How can an antibody grip a surface that is crowded with acidic side chains yet also exposes aromatic rings? This site on a CDI immunity protein domain-containing protein from Paracoccus alcaliphilus poses that problem: carboxylates are costly to strip of water, while rings offer nonpolar surface to cover.

Target sequence: MNHQRISLPDHLHPVETYFNWISSDDLLRALENFSSGRGFNIEDNTCSFPSDIAEDEGISEDTVDYIEFWSYSGNEEVRVGFDSFEDIIMQISHIEIEKTPENAKLIGDLVKKITSHLKRNA

Starting antibody Fv: VH: EVKLVESGGGLVQPGGSLRLSCATSGFIISRSTMAWVRQPPGKALEWLAFIINLGNTETTDYSASVKGRFTISRDNSQSILYLQMNTLRAEDSATYYCARSRKGSFSLFYWGQGTLVTVSA VL: QVLMTQTPLSLPVSLGDQASISCRSSQSLSYKYSKNNLEWYLQKPGQSPKLLIYKASNRASGVPDRFSGSGSGTDFTLKISRVEAEDLGVYYCFQVLNGPFTFGGGTKLEIK

Predicted complex (target, then binder):
Amino acid sequence: MNHQRISLPDHLHPVETYFNWISSDDLLRALENFSSGRGFNIEDNTCSFPSDIAEDEGISEDTVDYIEFWSYSGNEEVRVGFDSFEDIIMQISHIEIEKTPENAKLIGDLVKKITSHLKRNA
Amino acid sequence: EVKLVESGGGLVQPGGSLRLSCATSGFIISRSTMAWVRQPPGKALEWLAFIINLGNTETTDYSASVKGRFTISRDNSQSILYLQMNTLRAEDSATYYCARSRKGSFSLFYWGQGTLVTVSA
Amino acid sequence: QVLMTQTPLSLPVSLGDQASISCRSSQSLSYKYSKNNLEWYLQKPGQSPKLLIYKASNRASGVPDRFSGSGSGTDFTLKISRVEAEDLGVYYCFQVLNGPFTFGGGTKLEIK
Repeated sequence: MNHQRISLPDHLHPVETYFNWISSDDLLRALENFSSGRGFNIEDNTCSFPSDIAEDEGISEDTVDYIEFWSYSGNEEVRVGFDSFEDIIMQISHIEIEKTPENAKLIGDLVKKITSHLKRNA
Repeated sequence: EVKLVESGGGLVQPGGSLRLSCATSGFIISRSTMAWVRQPPGKALEWLAFIINLGNTETTDYSASVKGRFTISRDNSQSILYLQMNTLRAEDSATYYCARSRKGSFSLFYWGQGTLVTVSA
Repeated sequence: QVLMTQTPLSLPVSLGDQASISCRSSQSLSYKYSKNNLEWYLQKPGQSPKLLIYKASNRASGVPDRFSGSGSGTDFTLKISRVEAEDLGVYYCFQVLNGPFTFGGGTKLEIK
């Protein structure tokens, strides 16, 4: 189901697909993982944080300054810088809070933790 | 360091079966796309199969030349990739490679040394 | 099934020459937002294949910049600006649009 959370330029299509098609329950799980510096994969779509990329490539985490999205069905990958990722997270969180106001406090707290984590590593 | 080591190749008669193994280390096998590729002596590379986890679902796909006869699988706890080869034919004679993609890709960044399978009467 | 055609089958060169290898697919390797699902591999004598280029033009880690890939749609090219002895072997293109994935027939780069 398309939750219509965000509209992005064509080159960010895997990111748009990820956040528009992830369920509200899985989005909370994803935000929790993001707040701990880990990605979260849903069905045909992956989101990998610097720790995941470093582990997969056998490199130091501090050399990775992006978050990677990949769509299996389109074999499309894109790298998102931390500032752009924070802007995207802020956008999707506002829409999700409107749809699930009972989760507003939880989502807000998770977004603050994500922002803090990314700034420590920036 | 990523390491892939194939084993289980050898001589087998037509119609026979073989199970190839690929021992892996230096990465989490369940987070990777794993593949088998073969090469008959003096001939081109041929992609055979992949295995990937998409969420909680393990997804596989096969080339038409081996679909229904070969099965890719893995033991994630032991970090071993398998290729079960049934109903072997002379044209299956080749060096068989296991290969690993990085997360978020089908690109084959890491390859084993290969194991030789000879199907001959 | 996507057919991959490489030319030439054999490419004799002198060391220091520029080399150019062509790969043509039977259908576009771009679909919607997914573009240029074409890779290049080198197999040196007695060795396993090694990824050189992915997404038509991106060099894999550790690949020298004398290797460059170009093209889109159905027509792709690998260029080597100055051939060195370590570049000799068989080059394969490989499509990864959707399964089943397919290799080209190979191009042998060898000394004249």

Numbering is sequential along each chain, and antibody residues are marked heavy-chain or light-chain. All structures and all changes in binding come from computation, with no experiment to confirm them.

## Step 1: CDR-H3

What does heavy-chain Arg102→Gln/Lys103→Phe do to the starting design?

Prediction: Computed binding goes down, and the start remains the running best. Arginine forms salt bridges with target Glu57, Glu68 and Glu77, while lysine rests against Asp56. Losing both positive charges may be costly, but the variant cannot be placed reliably, so its contacts are unknown.

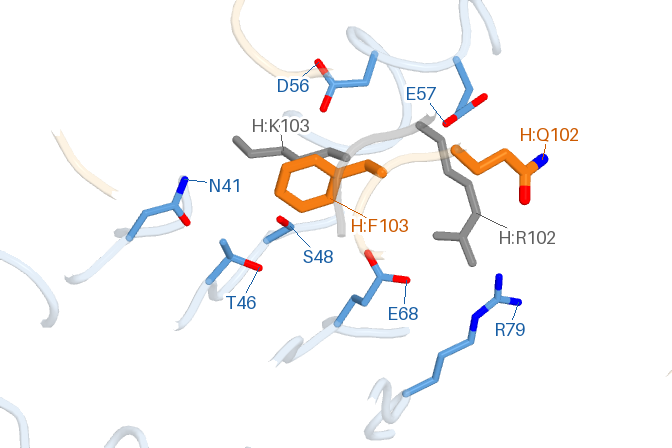
Heavy-chain Arg102→Gln/Lys103→Phe near target Asp56, Glu57 and Glu68, with old side chains gray, new ones orange and target residues blue. The close-ups each come from a single predicted structure, whose polar contacts are dashed; some don't hold up in repeat predictions, and the text doesn't count them.

## Step 2: CDR-H1 and CDR-H3

How does heavy-chain Thr33→Ile/Phe106→Leu fare?

Prediction: The modelled interface improves, and both edits are kept. Isoleucine reaches target Trp70, where threonine has no lasting contact. Leucine preserves phenylalanine's packing against target Trp70, Tyr72 and Asn75 and adds a backbone hydrogen bond to Asn75. Fuller coverage of the rings may explain the gain, though neither edit is tested alone.

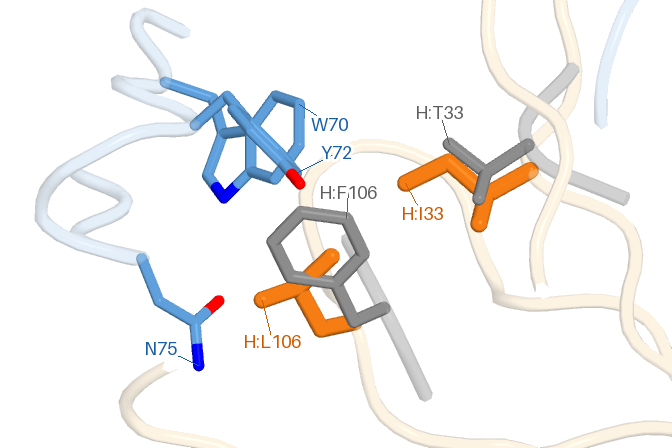
Heavy-chain Thr33→Ile/Phe106→Leu beside target Trp70, Tyr72 and Asn75.

## Step 3: CDR-H2

Does heavy-chain Leu54→Ser help or hurt?

Prediction: It is expected to hurt and is dropped. Leucine lies against target Asp44 and Tyr72, whereas serine hydrogen-bonds to the Glu43 backbone in a shifted pose. The new bond apparently cannot replace nonpolar contact with the ring.

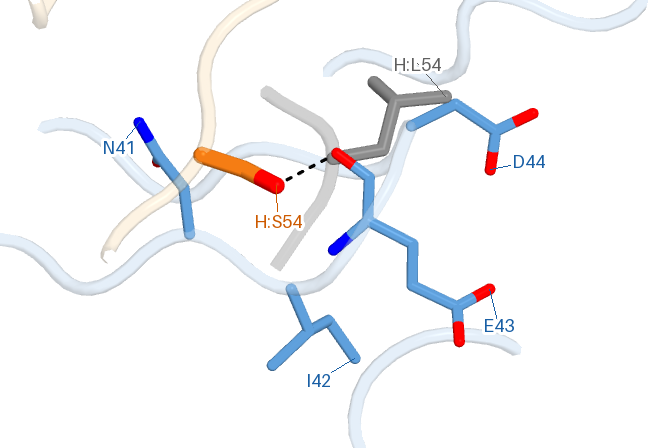
Heavy-chain Leu54→Ser near target Glu43 and Asp44, with the old binder overlaid on the new pose.

## Step 4: CDR-H3

What follows from heavy-chain Lys103→Ile?

Prediction: The calculation favors it, and it joins the running best. Lysine makes a salt bridge with target Asp56 and a hydrogen bond to Ser48. Isoleucine instead nestles among target Ser48, Asp52, Ile53 and Asp56, with a backbone hydrogen bond to Asp56. Heavy-chain Arg100 now pairs with that aspartate, so the design seems to gain packing while the acid retains a partner.

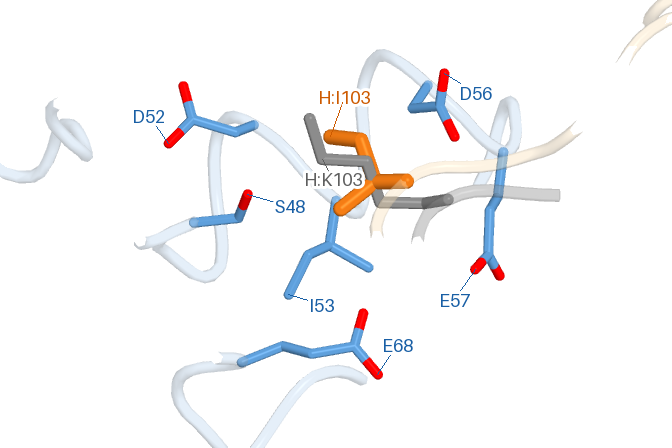
Heavy-chain Lys103→Ile among target Ser48, Asp52, Ile53 and Asp56.

## Step 5: CDR-H1 and CDR-H2

What is the effect of heavy-chain Arg31→Tyr/Leu54→Gln?

Prediction: The pair is predicted to be harmful and is set aside. Arginine's salt bridges to target Asp52 and Glu55 vanish, and tyrosine finds no stable partner. Glutamine, like serine earlier, leaves target Tyr72 for the Glu43 backbone. Either loss could be responsible.

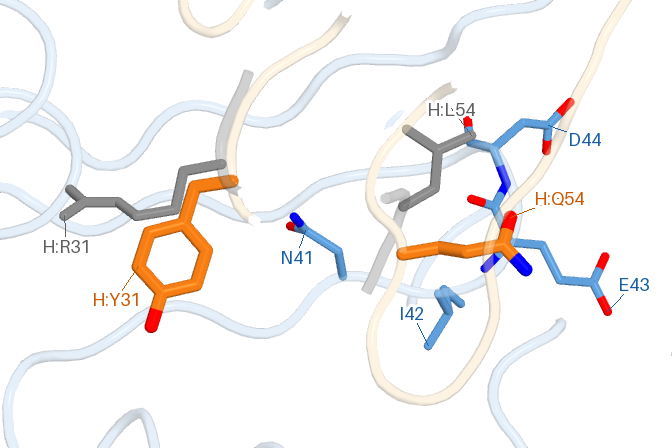
Heavy-chain Arg31→Tyr/Leu54→Gln with target Glu43 and Asp44, the old binder overlaid on the new pose.

## Step 6: CDR-H3

How does the design respond to heavy-chain Leu106→Arg?

Prediction: Computed binding is about level, so leucine stays. Arginine keeps contact with target Tyr72 and Asn75 but trades Trp70 packing for hydrogen bonds to the Tyr72 and Ser73 backbone. These effects plausibly cancel.

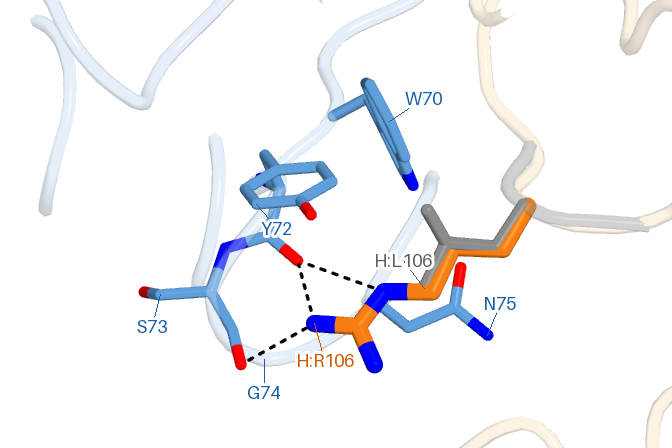
Heavy-chain Leu106→Arg beside target Trp70, Tyr72, Ser73 and Asn75.

## Step 7: CDR-L1

What does light-chain Ser30→Leu do?

Prediction: Computed binding goes up, and the edit is carried forward. Neither side chain touches the target consistently, so direct contacts do not explain the gain. The effect may be indirect: among other shifts, light-chain Tyr31 replaces light-chain Ser34 against target Gly74, and heavy-chain Arg102 gains a salt bridge to target Glu57.

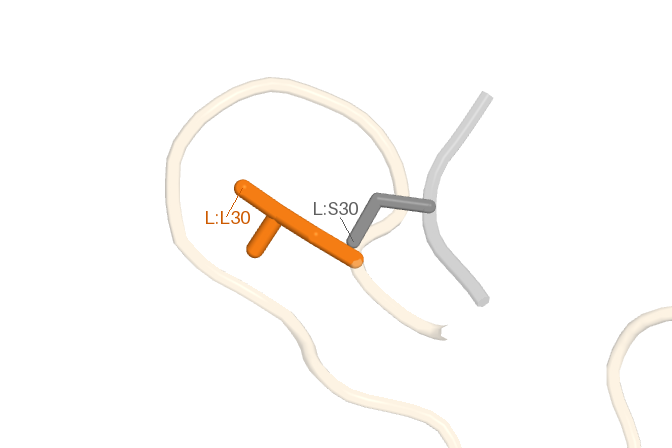
Light-chain Ser30→Leu, with no target residue near enough to draw.

## Step 8: CDR-H3

How does heavy-chain Ile103→Lys fare in this background?

Prediction: The reversal is disfavored by the calculation, and isoleucine stays. Lysine regains its salt bridge to target Asp56 but gives up packing against Ser48, Asp52 and Ile53. As in step 4, fit seems to matter more here than charge.

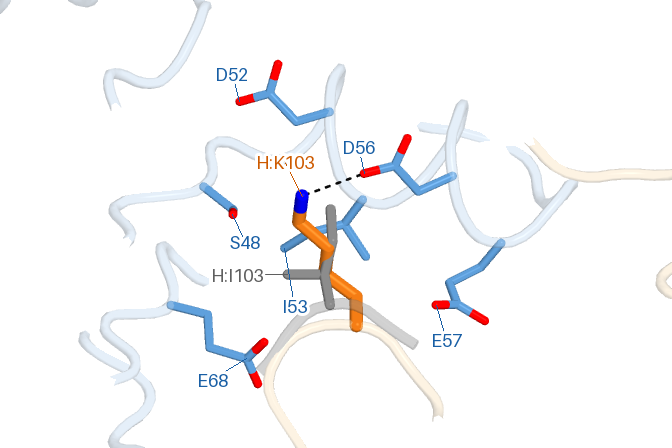
Heavy-chain Ile103→Lys near target Ile53, Asp56 and Glu57.

## Step 9: CDR-H3

What happens with heavy-chain Gly104→Ile?

Prediction: The modelled interface deteriorates sharply, so glycine is retained. Glycine only grazes target Glu68, Trp70 and Glu77. Isoleucine presses against Glu68 and Trp70, while heavy-chain Ile103 loses contact with target Ser48. The added bulk may crowd the loop or shield a carboxylate from water.

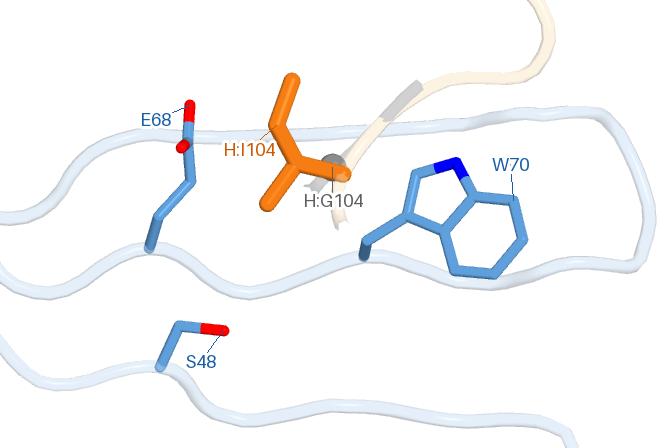
Heavy-chain Gly104→Ile beside target Ser48, Glu68 and Trp70.

## Step 10: CDR-H2 and CDR-H3

Does heavy-chain Asn53→Asp/Ile103→Gln help or hurt?

Prediction: It is expected to hurt badly, and neither edit is kept. Glutamine hydrogen-bonds to target Asn41 and Ser48 but loses isoleucine's packing. Heavy-chain position 53 has no persistent contact before or after, although a negative charge could be repelled by this acidic surface. The two effects cannot be separated.

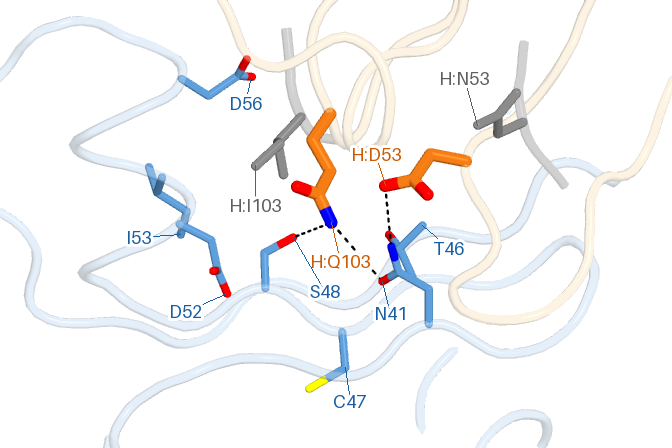
Heavy-chain Asn53→Asp/Ile103→Gln with target Asn41, Ser48 and Asp56.

## Step 11: CDR-L2

What follows from light-chain Lys55→Ile?

Prediction: Computed binding goes down, leaving the running best unchanged. Lysine hydrogen-bonds to the target Asn75 backbone and pairs with Glu77. Isoleucine can do neither and merely brushes Glu77, which probably accounts for the drop.

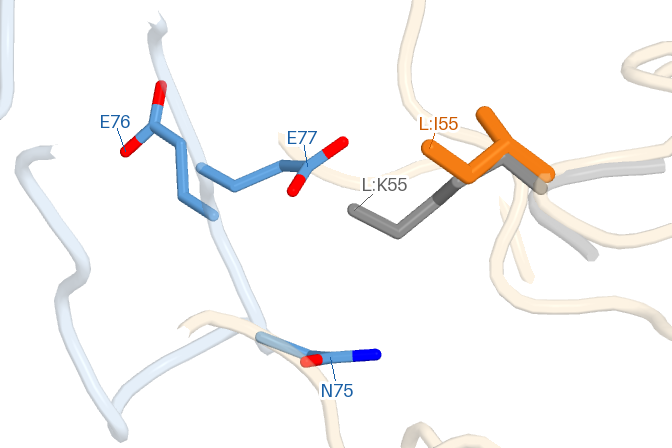
Light-chain Lys55→Ile near target Asn75, Glu76 and Glu77.

## Step 12: CDR-H3

What is the effect of heavy-chain Ile103→Phe?

Prediction: The calculation strongly disfavors it, and it is discarded. Phenylalanine still meets target Ser48 and Asp56 but misses Asp52 and Ile53, and heavy-chain Arg100 loses its salt bridge to target Asp56. Nonpolar character alone seems insufficient, with a flat ring fitting less well than a compact branched chain.

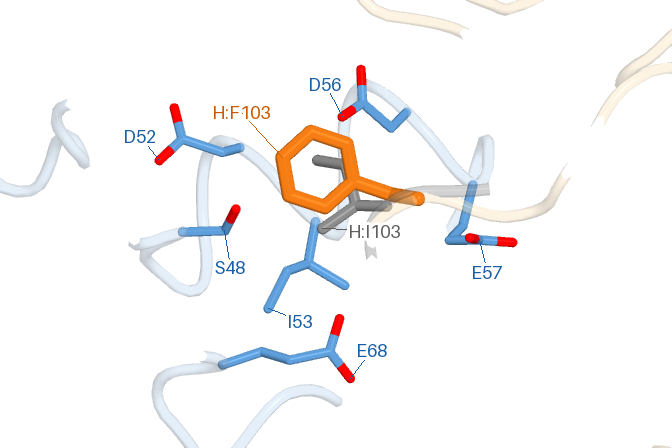
Heavy-chain Ile103→Phe among target Ser48, Asp52, Ile53 and Asp56.

## Step 13: CDR-H1 and CDR-H3

How does heavy-chain Ile33→Val/Ile103→Phe fare?

Prediction: This pair is predicted to be very harmful, so both isoleucines stay. Valine, one carbon smaller, loses contact with target Trp70, and phenylalanine again misses target Asp52 and Ile53. Since phenylalanine alone carries a large penalty, valine's share is unclear.

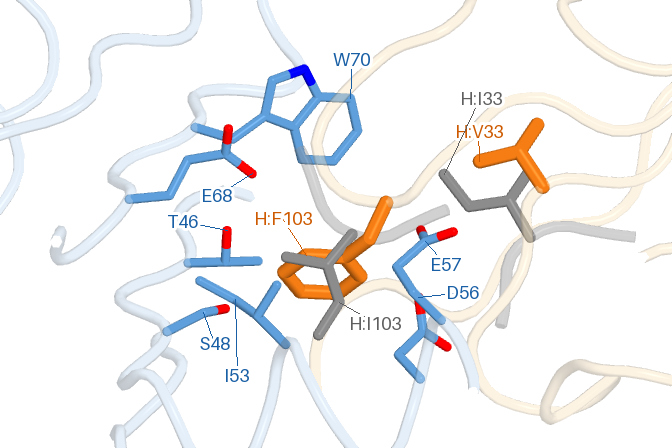
Heavy-chain Ile33→Val/Ile103→Phe with target Ser48, Ile53, Asp56 and Trp70.

## Step 14: CDR-H1 and CDR-H3

What happens with heavy-chain Arg31→Met/Arg102→Pro?

Prediction: The modelled interface deteriorates, and both edits are dropped. The arginines' salt bridges to target Glu55 and Glu57 give way to glancing contacts, methionine with Asn41 and proline with Asp56. Lost charge pairing is a likely cause, and proline may also distort the loop.

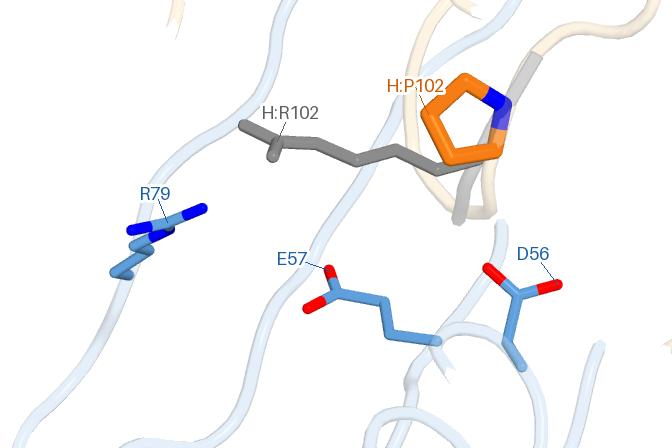
Heavy-chain Arg102→Pro near target Asp56, Glu57 and Arg79.

## What this target wants

The overall best design combines heavy-chain Thr33→Ile/Lys103→Ile/Phe106→Leu with light-chain Ser30→Leu. Its predicted binding is far better than that of the start, and its interface is modelled with confidence.

Final sequence: VH: EVKLVESGGGLVQPGGSLRLSCATSGFIISRSIMAWVRQPPGKALEWLAFIINLGNTETTDYSASVKGRFTISRDNSQSILYLQMNTLRAEDSATYYCARSRIGSLSLFYWGQGTLVTVSA VL: QVLMTQTPLSLPVSLGDQASISCRSSQSLLYKYSKNNLEWYLQKPGQSPKLLIYKASNRASGVPDRFSGSGSGTDFTLKISRVEAEDLGVYYCFQVLNGPFTFGGGTKLEIK

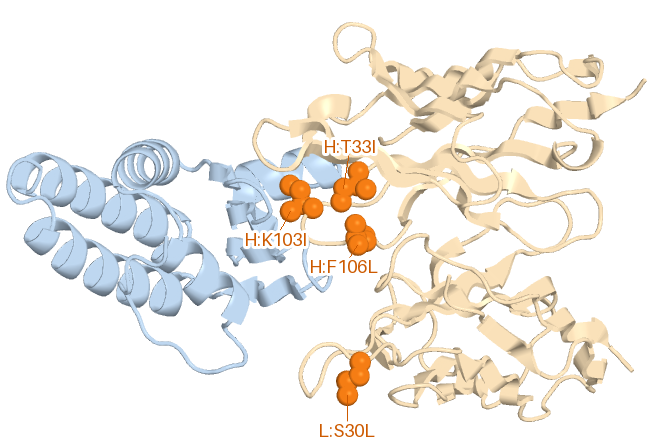
The final complex, with the target pale blue, the binder pale orange and side chains that differ from the start as orange spheres.

The predictions favor nonpolar cover for target Trp70 and Tyr72, supplied by heavy-chain Ile33, Phe50, Ile52, Leu54 and Leu106, with arginine tolerated at the last of these. They also favor compact, branched isoleucine at heavy-chain 103 and tiny glycine at 104. Light-chain Leu30 is expected to help without touching the target steadily.

Around this core, the favored design pairs positive side chains with acids: heavy-chain Arg31, Arg100 and Arg102 with target Glu55, Asp56 and Glu57, and light-chain Lys55 with target Glu77. Of these, only the lysine is tested alone.

The calculations argue against removing those charges, placing polar side chains at heavy-chain 54, adding bulk at heavy-chain 104, or exchanging heavy-chain Ile103 for lysine, phenylalanine or, less certainly, glutamine.